Mutating a minibinder against a Rhodococcus deaminase

The target is the cytidine and deoxycytidylate deaminase zinc-binding region from Rhodococcus.

Target sequence: MNPAGSTVGEATDRTHLLHTLDLARTARADGNRPFGSLLVDAAGIVVLTATNTAVTDRDVTAHAETNVVRAASASRWASTLASTTLYSSAEPCPMCAGAIYLSGIGRVVYALAAKDLASFPGASDQVRTIPTPMAEVLAGGDGRPEIRHHPMGQAALEPHVDYWTGQAR

Starting binder: MSRAQRLYLAFLRALESGDPDRAVRAFKRARRAVRREPGADDIFFVSASAMRRFLAELSPEEREEALRRLR

Co-folded model of the target and the binder:
């Protein structure tokens, strides 16, 4: 038996990431940045979803991932977060990486690497970023989550097409 | 994006509506598409889990009717 690398959750990672990309499109349609995240329990059930709400909440920290962590910590799932997986449409930034670490969420899977996001025209002008990858941010942490990049090809890029040019944030 | 993937996303929107009739119709379309698409088992498993959770939140009468229509 392979205890960590071939769970049922890994078999469904692509489908959950597809859901986060749809959440990213929703965030954009609502006037926020195109990012979506969700939390899946040990049974493979989506228990929480979130989008970026930084513009509509007037809160620069209201990333999709921090919105999930905040809700999860306040919920009945708070005592079982080590068995959950957080899925995100993009690689969590250093702020979100810290939030995820502190929450005790056991596994993180993301579709779009931060380096690929940074290559979009206008992105570096519109967003203050720290370029350190999540895995590096958490490298010294005991009990840090398992981190997986699951590429989704062009599907991961689509919510960002024509988004970052002209944005004032 | 494959047909099974598109129908899965439509099923998610149907679940958000809270309407059992929409959820059942969207689930059946997604299930049919998965049966025709090699390698779409992950969509089936996730969809079935989501439908089971949705059904558990319905009244007993609504749940019984939804189960009847899913056959």
């Amino acid at each position: 038996m392979n205890p960590a690398g071939s769970t049922v959750g890994e078999a469904t990672d692509r489908t959950h990431l597809l859901h986060t990309l749809d959440l990213a499109r929703t965030a954009r349609a609502d006037g926020n940045r195109p990012f979506g995240s969700l939390l899946v329990d040990a049974a493979g059930i989506v228990v929480l979803t979130a989008t970026n709400t930084a513009v509509t909440d007037r809160d620069v920290t209201a990333h999709a991932e921090t919105n999930v962590v905040r809700a999860a910590s306040a919920s009945r799932w708070a005592s079982t977060l080590a068995s959950t997986t957080l899925y995100s449409s993009a690689e969590p930034c250093p702020m979100c990486a810290g939030a995820i670490y502190l929450s005790g969420i056991g596994r993180v899977v993301y579709a779009l690497a931060a380096k690929d996001l940074a290559s979009f025209p206008g992105a570096s002008d519109q967003v203050r970023t720290i370029p350190t990858p999540m895995a590096e941010v958490l490298a010294g942490g005991d009990g840090r989550p398992e981190i997986r990049h699951h590429p989704m090809g062009q599907a991961a890029l689509e919510p960002h097409v024509d988004y970052w040019t002209g944005q004032a944030r | 994006m494959s047909r099974a993937q598109r129908l899965y996303l439509a099923f998610l929107r149907a679940l958000e509506s809270g309407d059992p009739d929409r959820a059942v119709r969207a689930f059946k379309r997604a299930r049919r598409a998965v049966r025709r698409e090699p390698g779409a088992d992950d969509i089936f498993f996730v969809s079935a889990s989501a439908m089971r959770r949705f059904l558990a939140e319905l009244s007993p009468e609504e749940r019984e009717e939804a189960l009847r229509r899913l056959r």

None of these binders was made or tested, so every structure and outcome here is computed rather than measured.

When V46L and S49F were modeled together, the complex was greatly destabilized. Binder V46, on helix 3, had rested against target T12, T15 and H16, while nearby S49 only grazed target I45. The double mutant had no reliable placement. Both side chains grew, so crowding was plausible, but neither could be blamed alone.

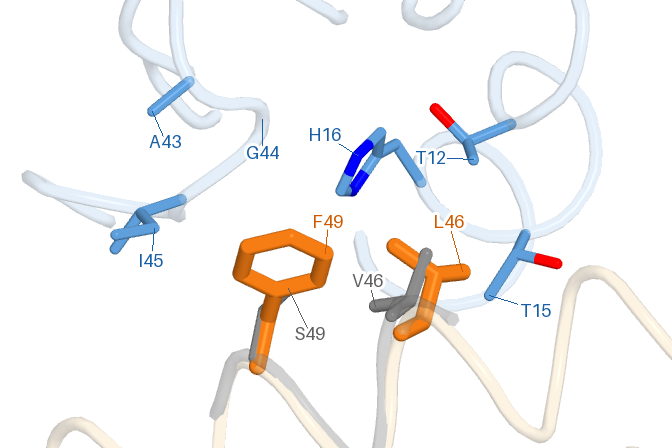
V46L and S49F overlaid on the earlier pose near target T12, T15, H16 and I45, with old side chains gray, new ones orange and target residues blue. The close-ups each come from a single predicted structure, whose polar contacts are dashed; the description keeps to bonds found in a majority of the models.

V46I, applied to the starting binder, yielded a far looser predicted complex, again without a trustworthy pose. Isoleucine keeps valine's branching and adds just one carbon, which suggested that there was little spare room against target T12, T15 and H16.

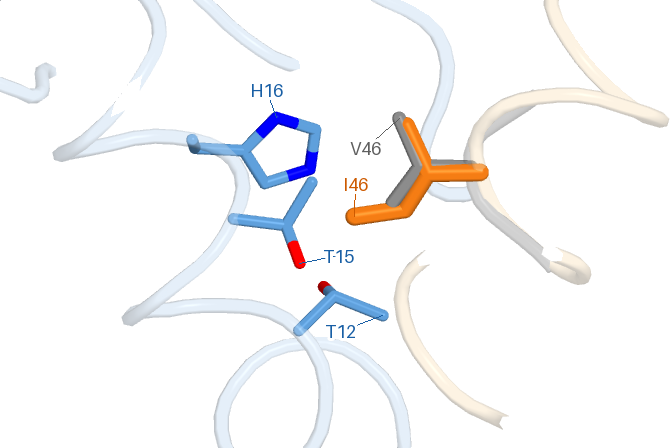
V46I overlaid on the earlier pose, with target T12, T15 and H16.

The model suggested that I43M left affinity much lower than before. Binder I43, on helix 3, had only brushed target T15, and with methionine the binding mode became uncertain. So marginal a contact did not explain the loss.

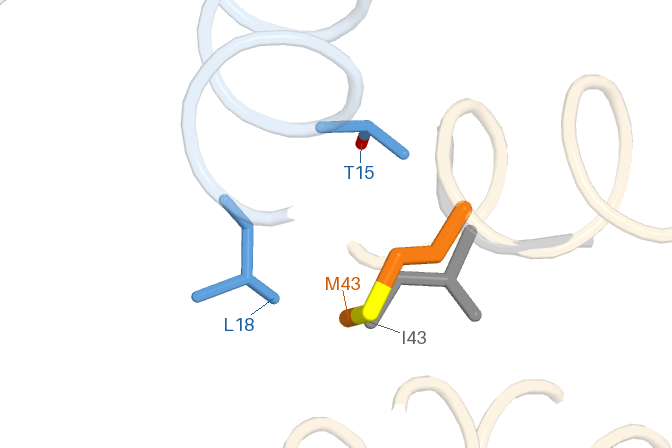
I43M beside target T15 and L18.

For D42A, the predicted consequence was a large loss, with no dependable pose. At the start of helix 3, binder D42 had leaned on target T12, formed a salt bridge with R14 and hydrogen-bonded to T15. Alanine could make neither polar interaction and offered little surface in exchange.

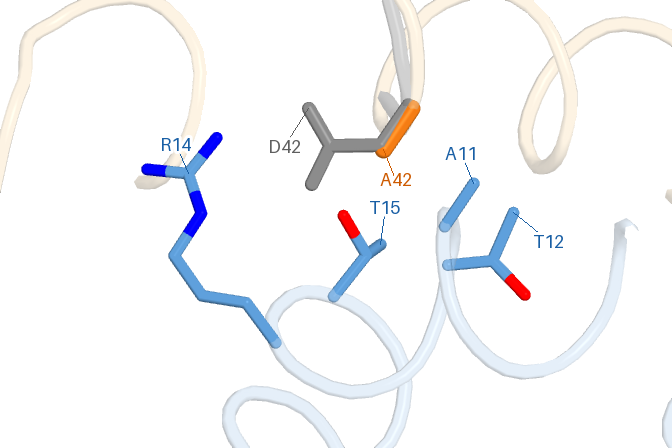
D42A overlaid on the earlier pose, with target A11, T12, R14 and T15.

Versus the incumbent, still the starting binder, L9N with R53G was predicted to bind far worse. Binder L9, on helix 1, had lain against target L18 and D22, and R53, on helix 3, had hydrogen-bonded to the backbone of the target's V46. The design gave up both a hydrophobic side chain and a hydrogen-bond donor and could not be placed reliably. Either mutation might have been responsible.

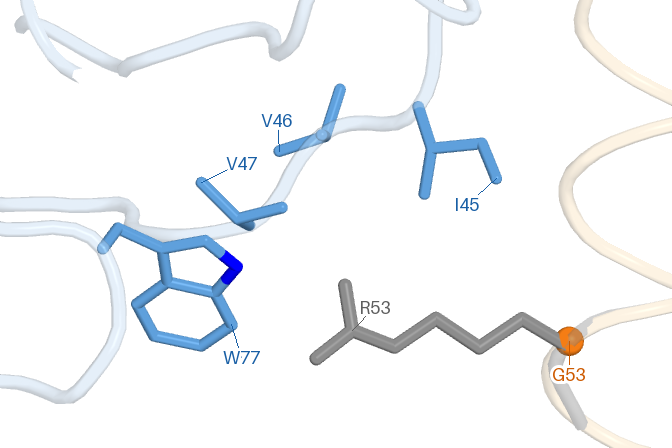
R53G overlaid on the earlier pose, with target I45, V46, V47 and W77.

With L9I, predicted binding went up, and this design became the incumbent. Binder I9 met the same target residues as leucine had, L18 and D22. Branching closer to the backbone may have given a neater hydrophobic fit, though the contacts did not show why.

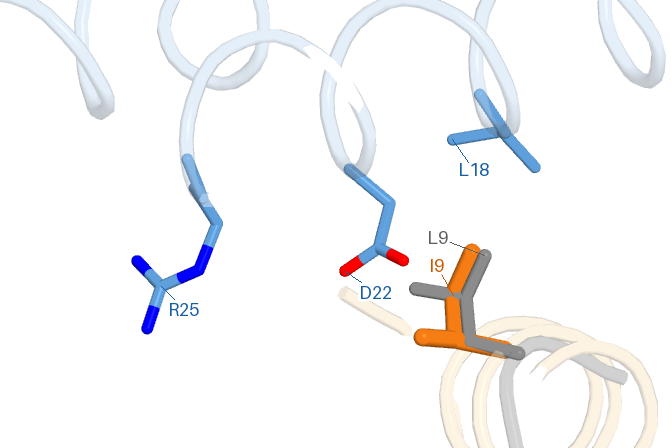
L9I beside target L18, D22 and R25.

When V46I was modeled on this new background, the complex was severely destabilized. Binder V46 had still been seated on target T12, T15 and H16, and isoleucine again left no credible pose. The repeat strengthened the inference that this spot was sized for valine.

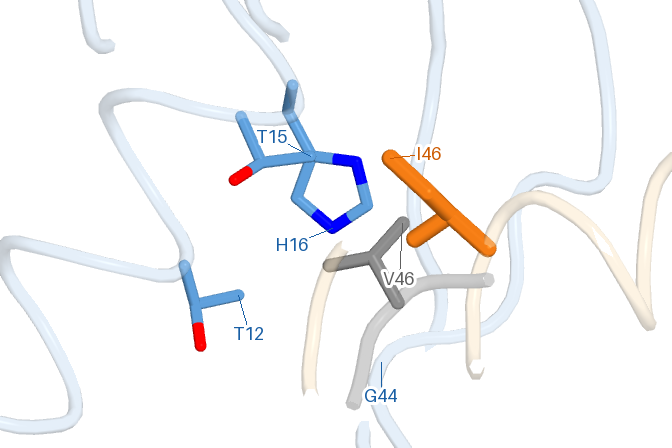
V46I beside target T12, T15, H16 and G44.

E57R yielded a much looser binder in the prediction, with no settled position on the target. Binder E57, farther along helix 3, had made no persistent contact, so the contacts offered no explanation. Reversing a charge on an already arginine-rich binder may have acted indirectly.

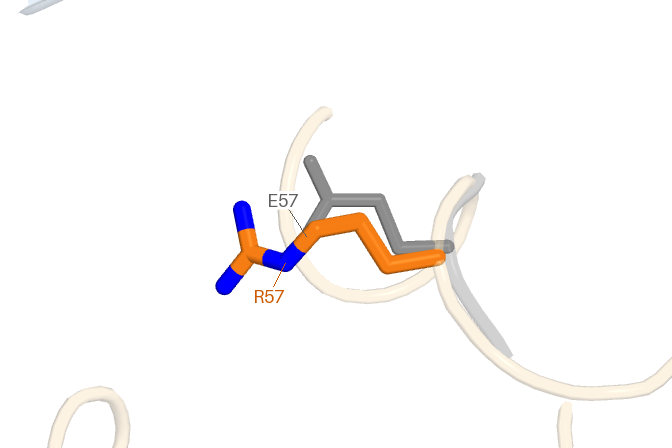
E57R overlaid on the earlier pose, with no target residue near enough to draw.

The model put affinity far lower after D42Y and found no convincing pose. Tyrosine removed the carboxylate with which binder D42 had engaged target R14 and T15, and its ring was probably too bulky to lie against that helix.

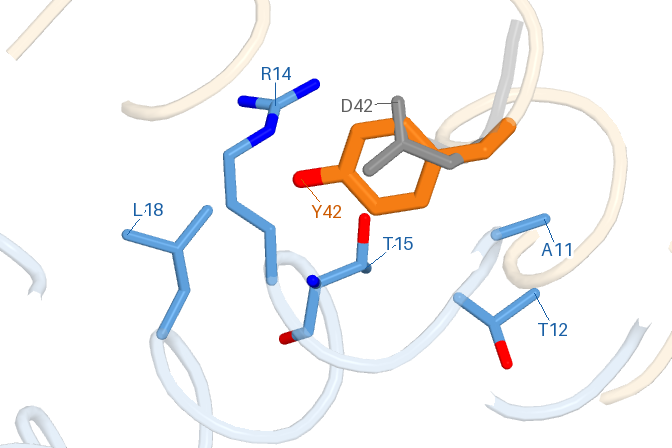
D42Y overlaid on the earlier pose, with target A11, T12, R14, T15 and L18.

G39A brought a large predicted loss and an unresolved binding mode. Binder G39, in the loop before helix 3, had hydrogen-bonded to target R14 through its backbone. Alanine has the same backbone groups but fewer accessible conformations, so the loop may have needed glycine to present them.

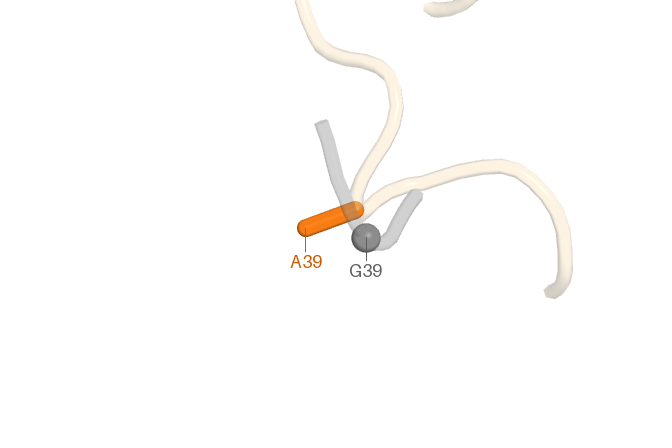
G39A overlaid on the earlier pose, with no target residue close enough to show.

Against the incumbent, V46Q was predicted to bind worse, though less drastically than V46I. Binder Q46 kept valine's contacts with target T15 and H16, lost T12, and hydrogen-bonded to the backbone of target G44. The pose shifted: binder D42 gained target A11 but lost its salt bridge to R14, and binder F45 traded target T12 for I45. Flexible glutamine apparently found room, but its hydrogen bond did not repay the rearrangement.

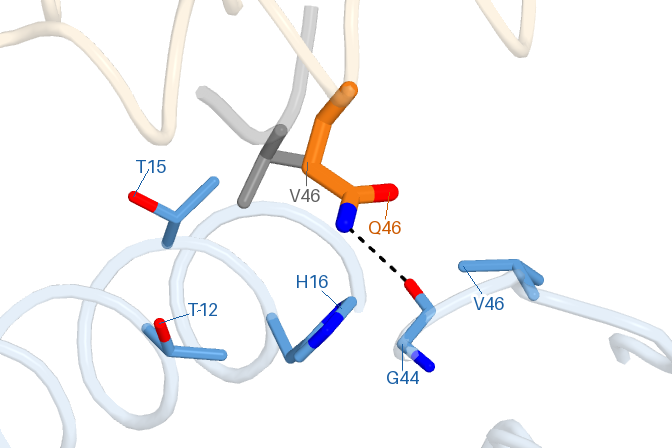
V46Q beside target T12, T15, H16 and G44.

On introducing F44P, predicted binding fell steeply and the pose became unreliable. Binder F44 had no lasting contact with the target, but it sat in helix 3 between interface positions 42 and 46. Proline lacks the amide hydrogen that helices rely on and probably distorted this stretch.

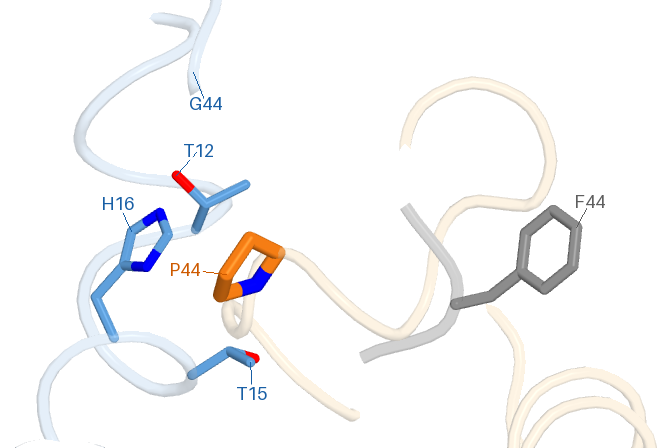
F44P overlaid on the earlier pose, with target T12, T15, H16 and G44.

Modeling L12F strongly destabilized the complex. Binder L12, on helix 1, had rested on target H19. An aromatic ring can pair well with histidine, but no dependable arrangement emerged here, perhaps because phenylalanine was too large and rigid for the space.

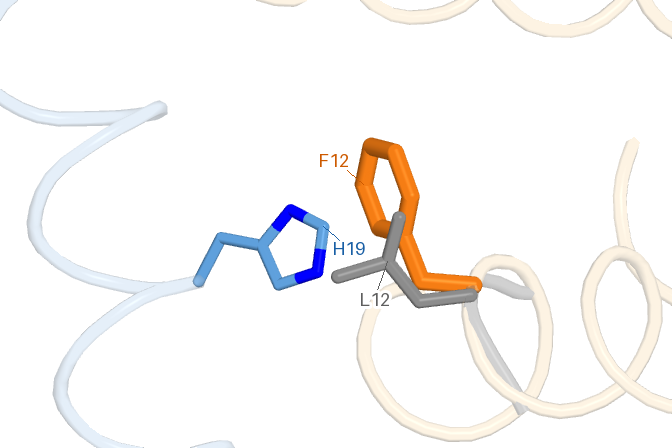
L12F overlaid on the earlier pose, with target H19.

I43D gave a far looser predicted binder. In the incumbent, I43 had lightly touched target R14 and T15. Aspartate might in principle have paired with that arginine, but the design had no reliable pose. As with methionine, the faint original contacts could not account for the result.

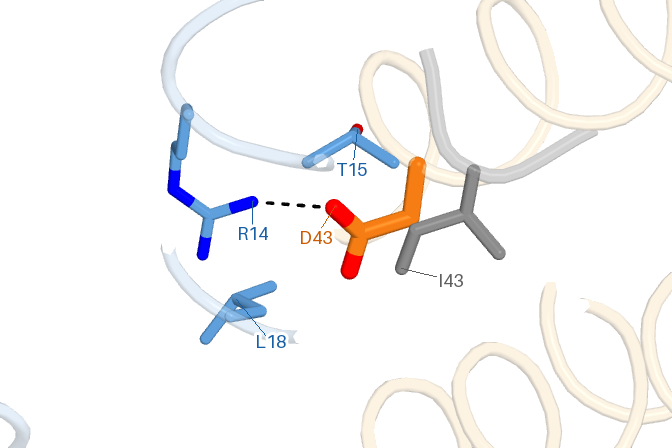
I43D beside target R14, T15 and L18.

According to the model, D42W left affinity much lower and the binder's placement in doubt. Like tyrosine, tryptophan surrendered the salt bridge to target R14 and the hydrogen bond to T15, while bringing a ring that was probably hard to accommodate.

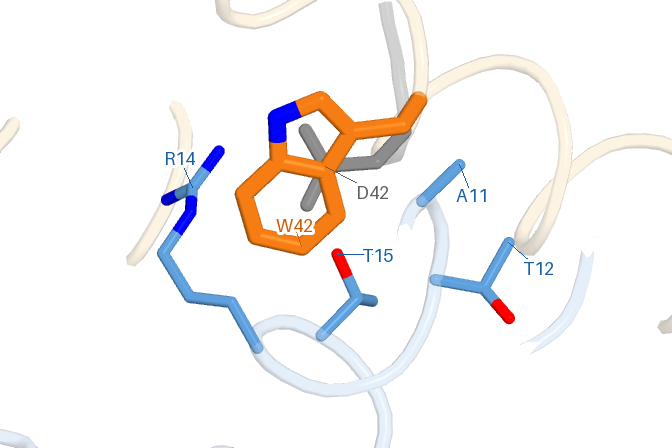
D42W overlaid on the earlier pose, with target A11, T12, R14 and T15.

The computed consequence of I43V was a large loss, with no credible pose, although it only trimmed a methyl group from a residue at the fringe of target R14 and T15. Longer, charged and shorter replacements had now all fared badly. Binder I43 may have supported the binder's own fold, something the interface contacts could not establish.

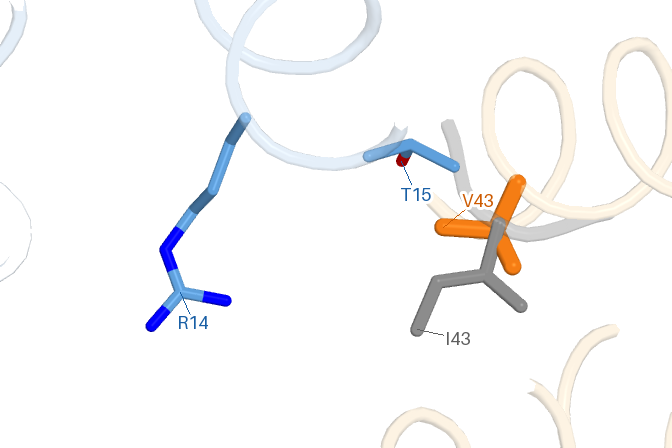
I43V beside target R14 and T15.

Versus the incumbent, M1L with Q5E was predicted to bind better, and both were carried forward. At the binder's N-terminus, M1 had skimmed target L18, and L1 skimmed R14 as well. On helix 1, binder E5 kept glutamine's contact with target L18 and added a salt bridge to R14, while binder D42 lost its own bridge to that arginine and gained contact with A11. Binder F45 picked up target G44, both F45 and V46 left target T12, and binder E16 came near the like-charged target D22. The new salt bridge was an attractive explanation, but neither mutation was examined alone.

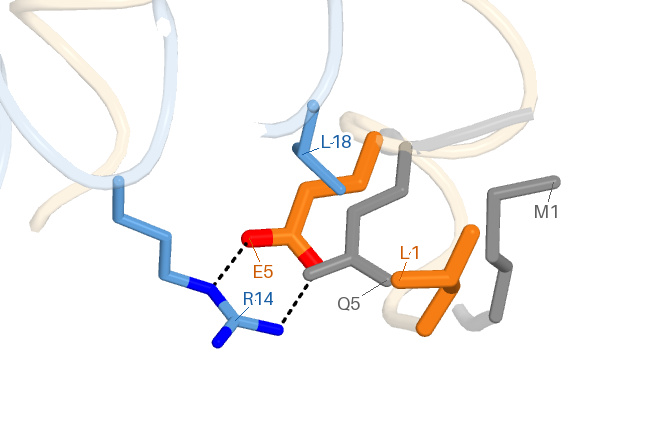
Q5E and M1L beside target R14 and L18.

With L1F, predicted binding went down, and leucine was retained. Binder L1 had only grazed target R14 and L18, whereas phenylalanine settled against L18 and reached A155. More contact did not mean a better design, and the contacts did not reveal the cost.

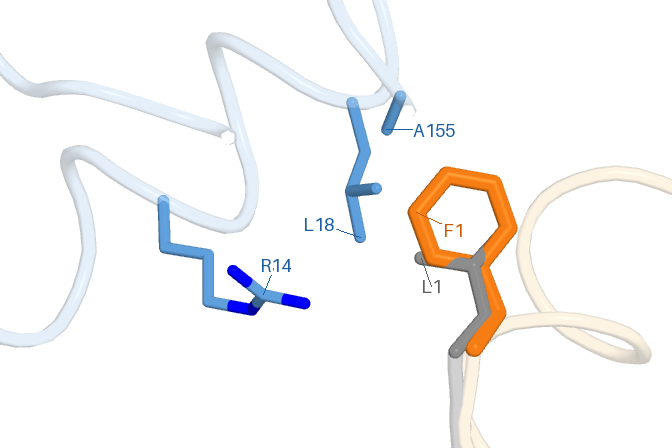
L1F beside target R14, L18 and A155.

When D42V was modeled, the complex was stabilized, and the mutation was kept. Binder D42 had been lying against target A11 and T12 and hydrogen-bonding to T15. Valine gave up the hydrogen bond but held both other contacts. With binder E5 now pairing with target R14, the carboxylate was probably dispensable, and a compact hydrophobe suited the methyl groups of A11 and T12. Alanine, tyrosine and tryptophan had been tried while D42 still held the salt bridge, so background may have mattered as much as size.

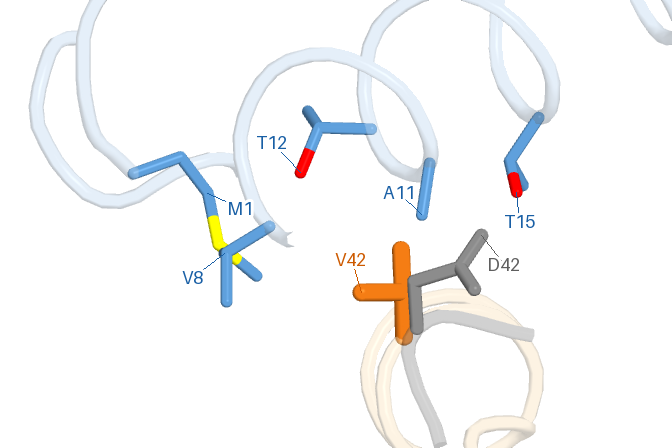
D42V beside target M1, V8, A11, T12 and T15.

The best design overall combined M1L, Q5E, L9I and D42V. It had a confidently modeled interface and was predicted to bind far better than the starting binder.

Final sequence: LSRAERLYIAFLRALESGDPDRAVRAFKRARRAVRREPGADVIFFVSASAMRRFLAELSPEEREEALRRLR

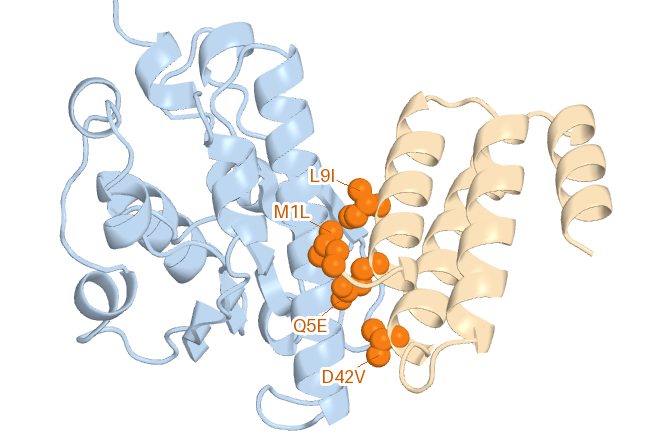
The whole final complex, with the target pale blue, the binder pale orange and side chains that differ from the start as orange spheres.

The predictions favored a binder that covered the target helix from A11 to T26 with closely fitted hydrophobic side chains and supplied opposite charges for R14 and D22. On binder helix 1, that meant an acid at position 5 for target R14, Y8 against T15, isoleucine at 9 against L18 and D22, and leucine at 12 against H19. Binder R13 formed a salt bridge with target D22 and E16 hydrogen-bonded to T26, although each also sat near a like charge, R25 and D22 respectively.

On binder helix 3, the predictions favored valine at 46 against target T15 and H16, and valine at 42 against A11 and T12 once position 5 had taken over R14. Binder F45 covered target M1, G44 and I45, and R53 reached the backbone of the target's V46. Binder Y8, R13, E16, F45 and R53 were never mutated alone, so their roles rested on modeled contacts.

The predictions argued against aromatic rings at binder positions 1, 12 and 42, larger side chains at 46, proline at 44, and removing the acid at 42 with no other side chain to pair with target R14. They also favored leaving binder G39, I43 and E57 alone, even though those side chains made little or no contact with the target.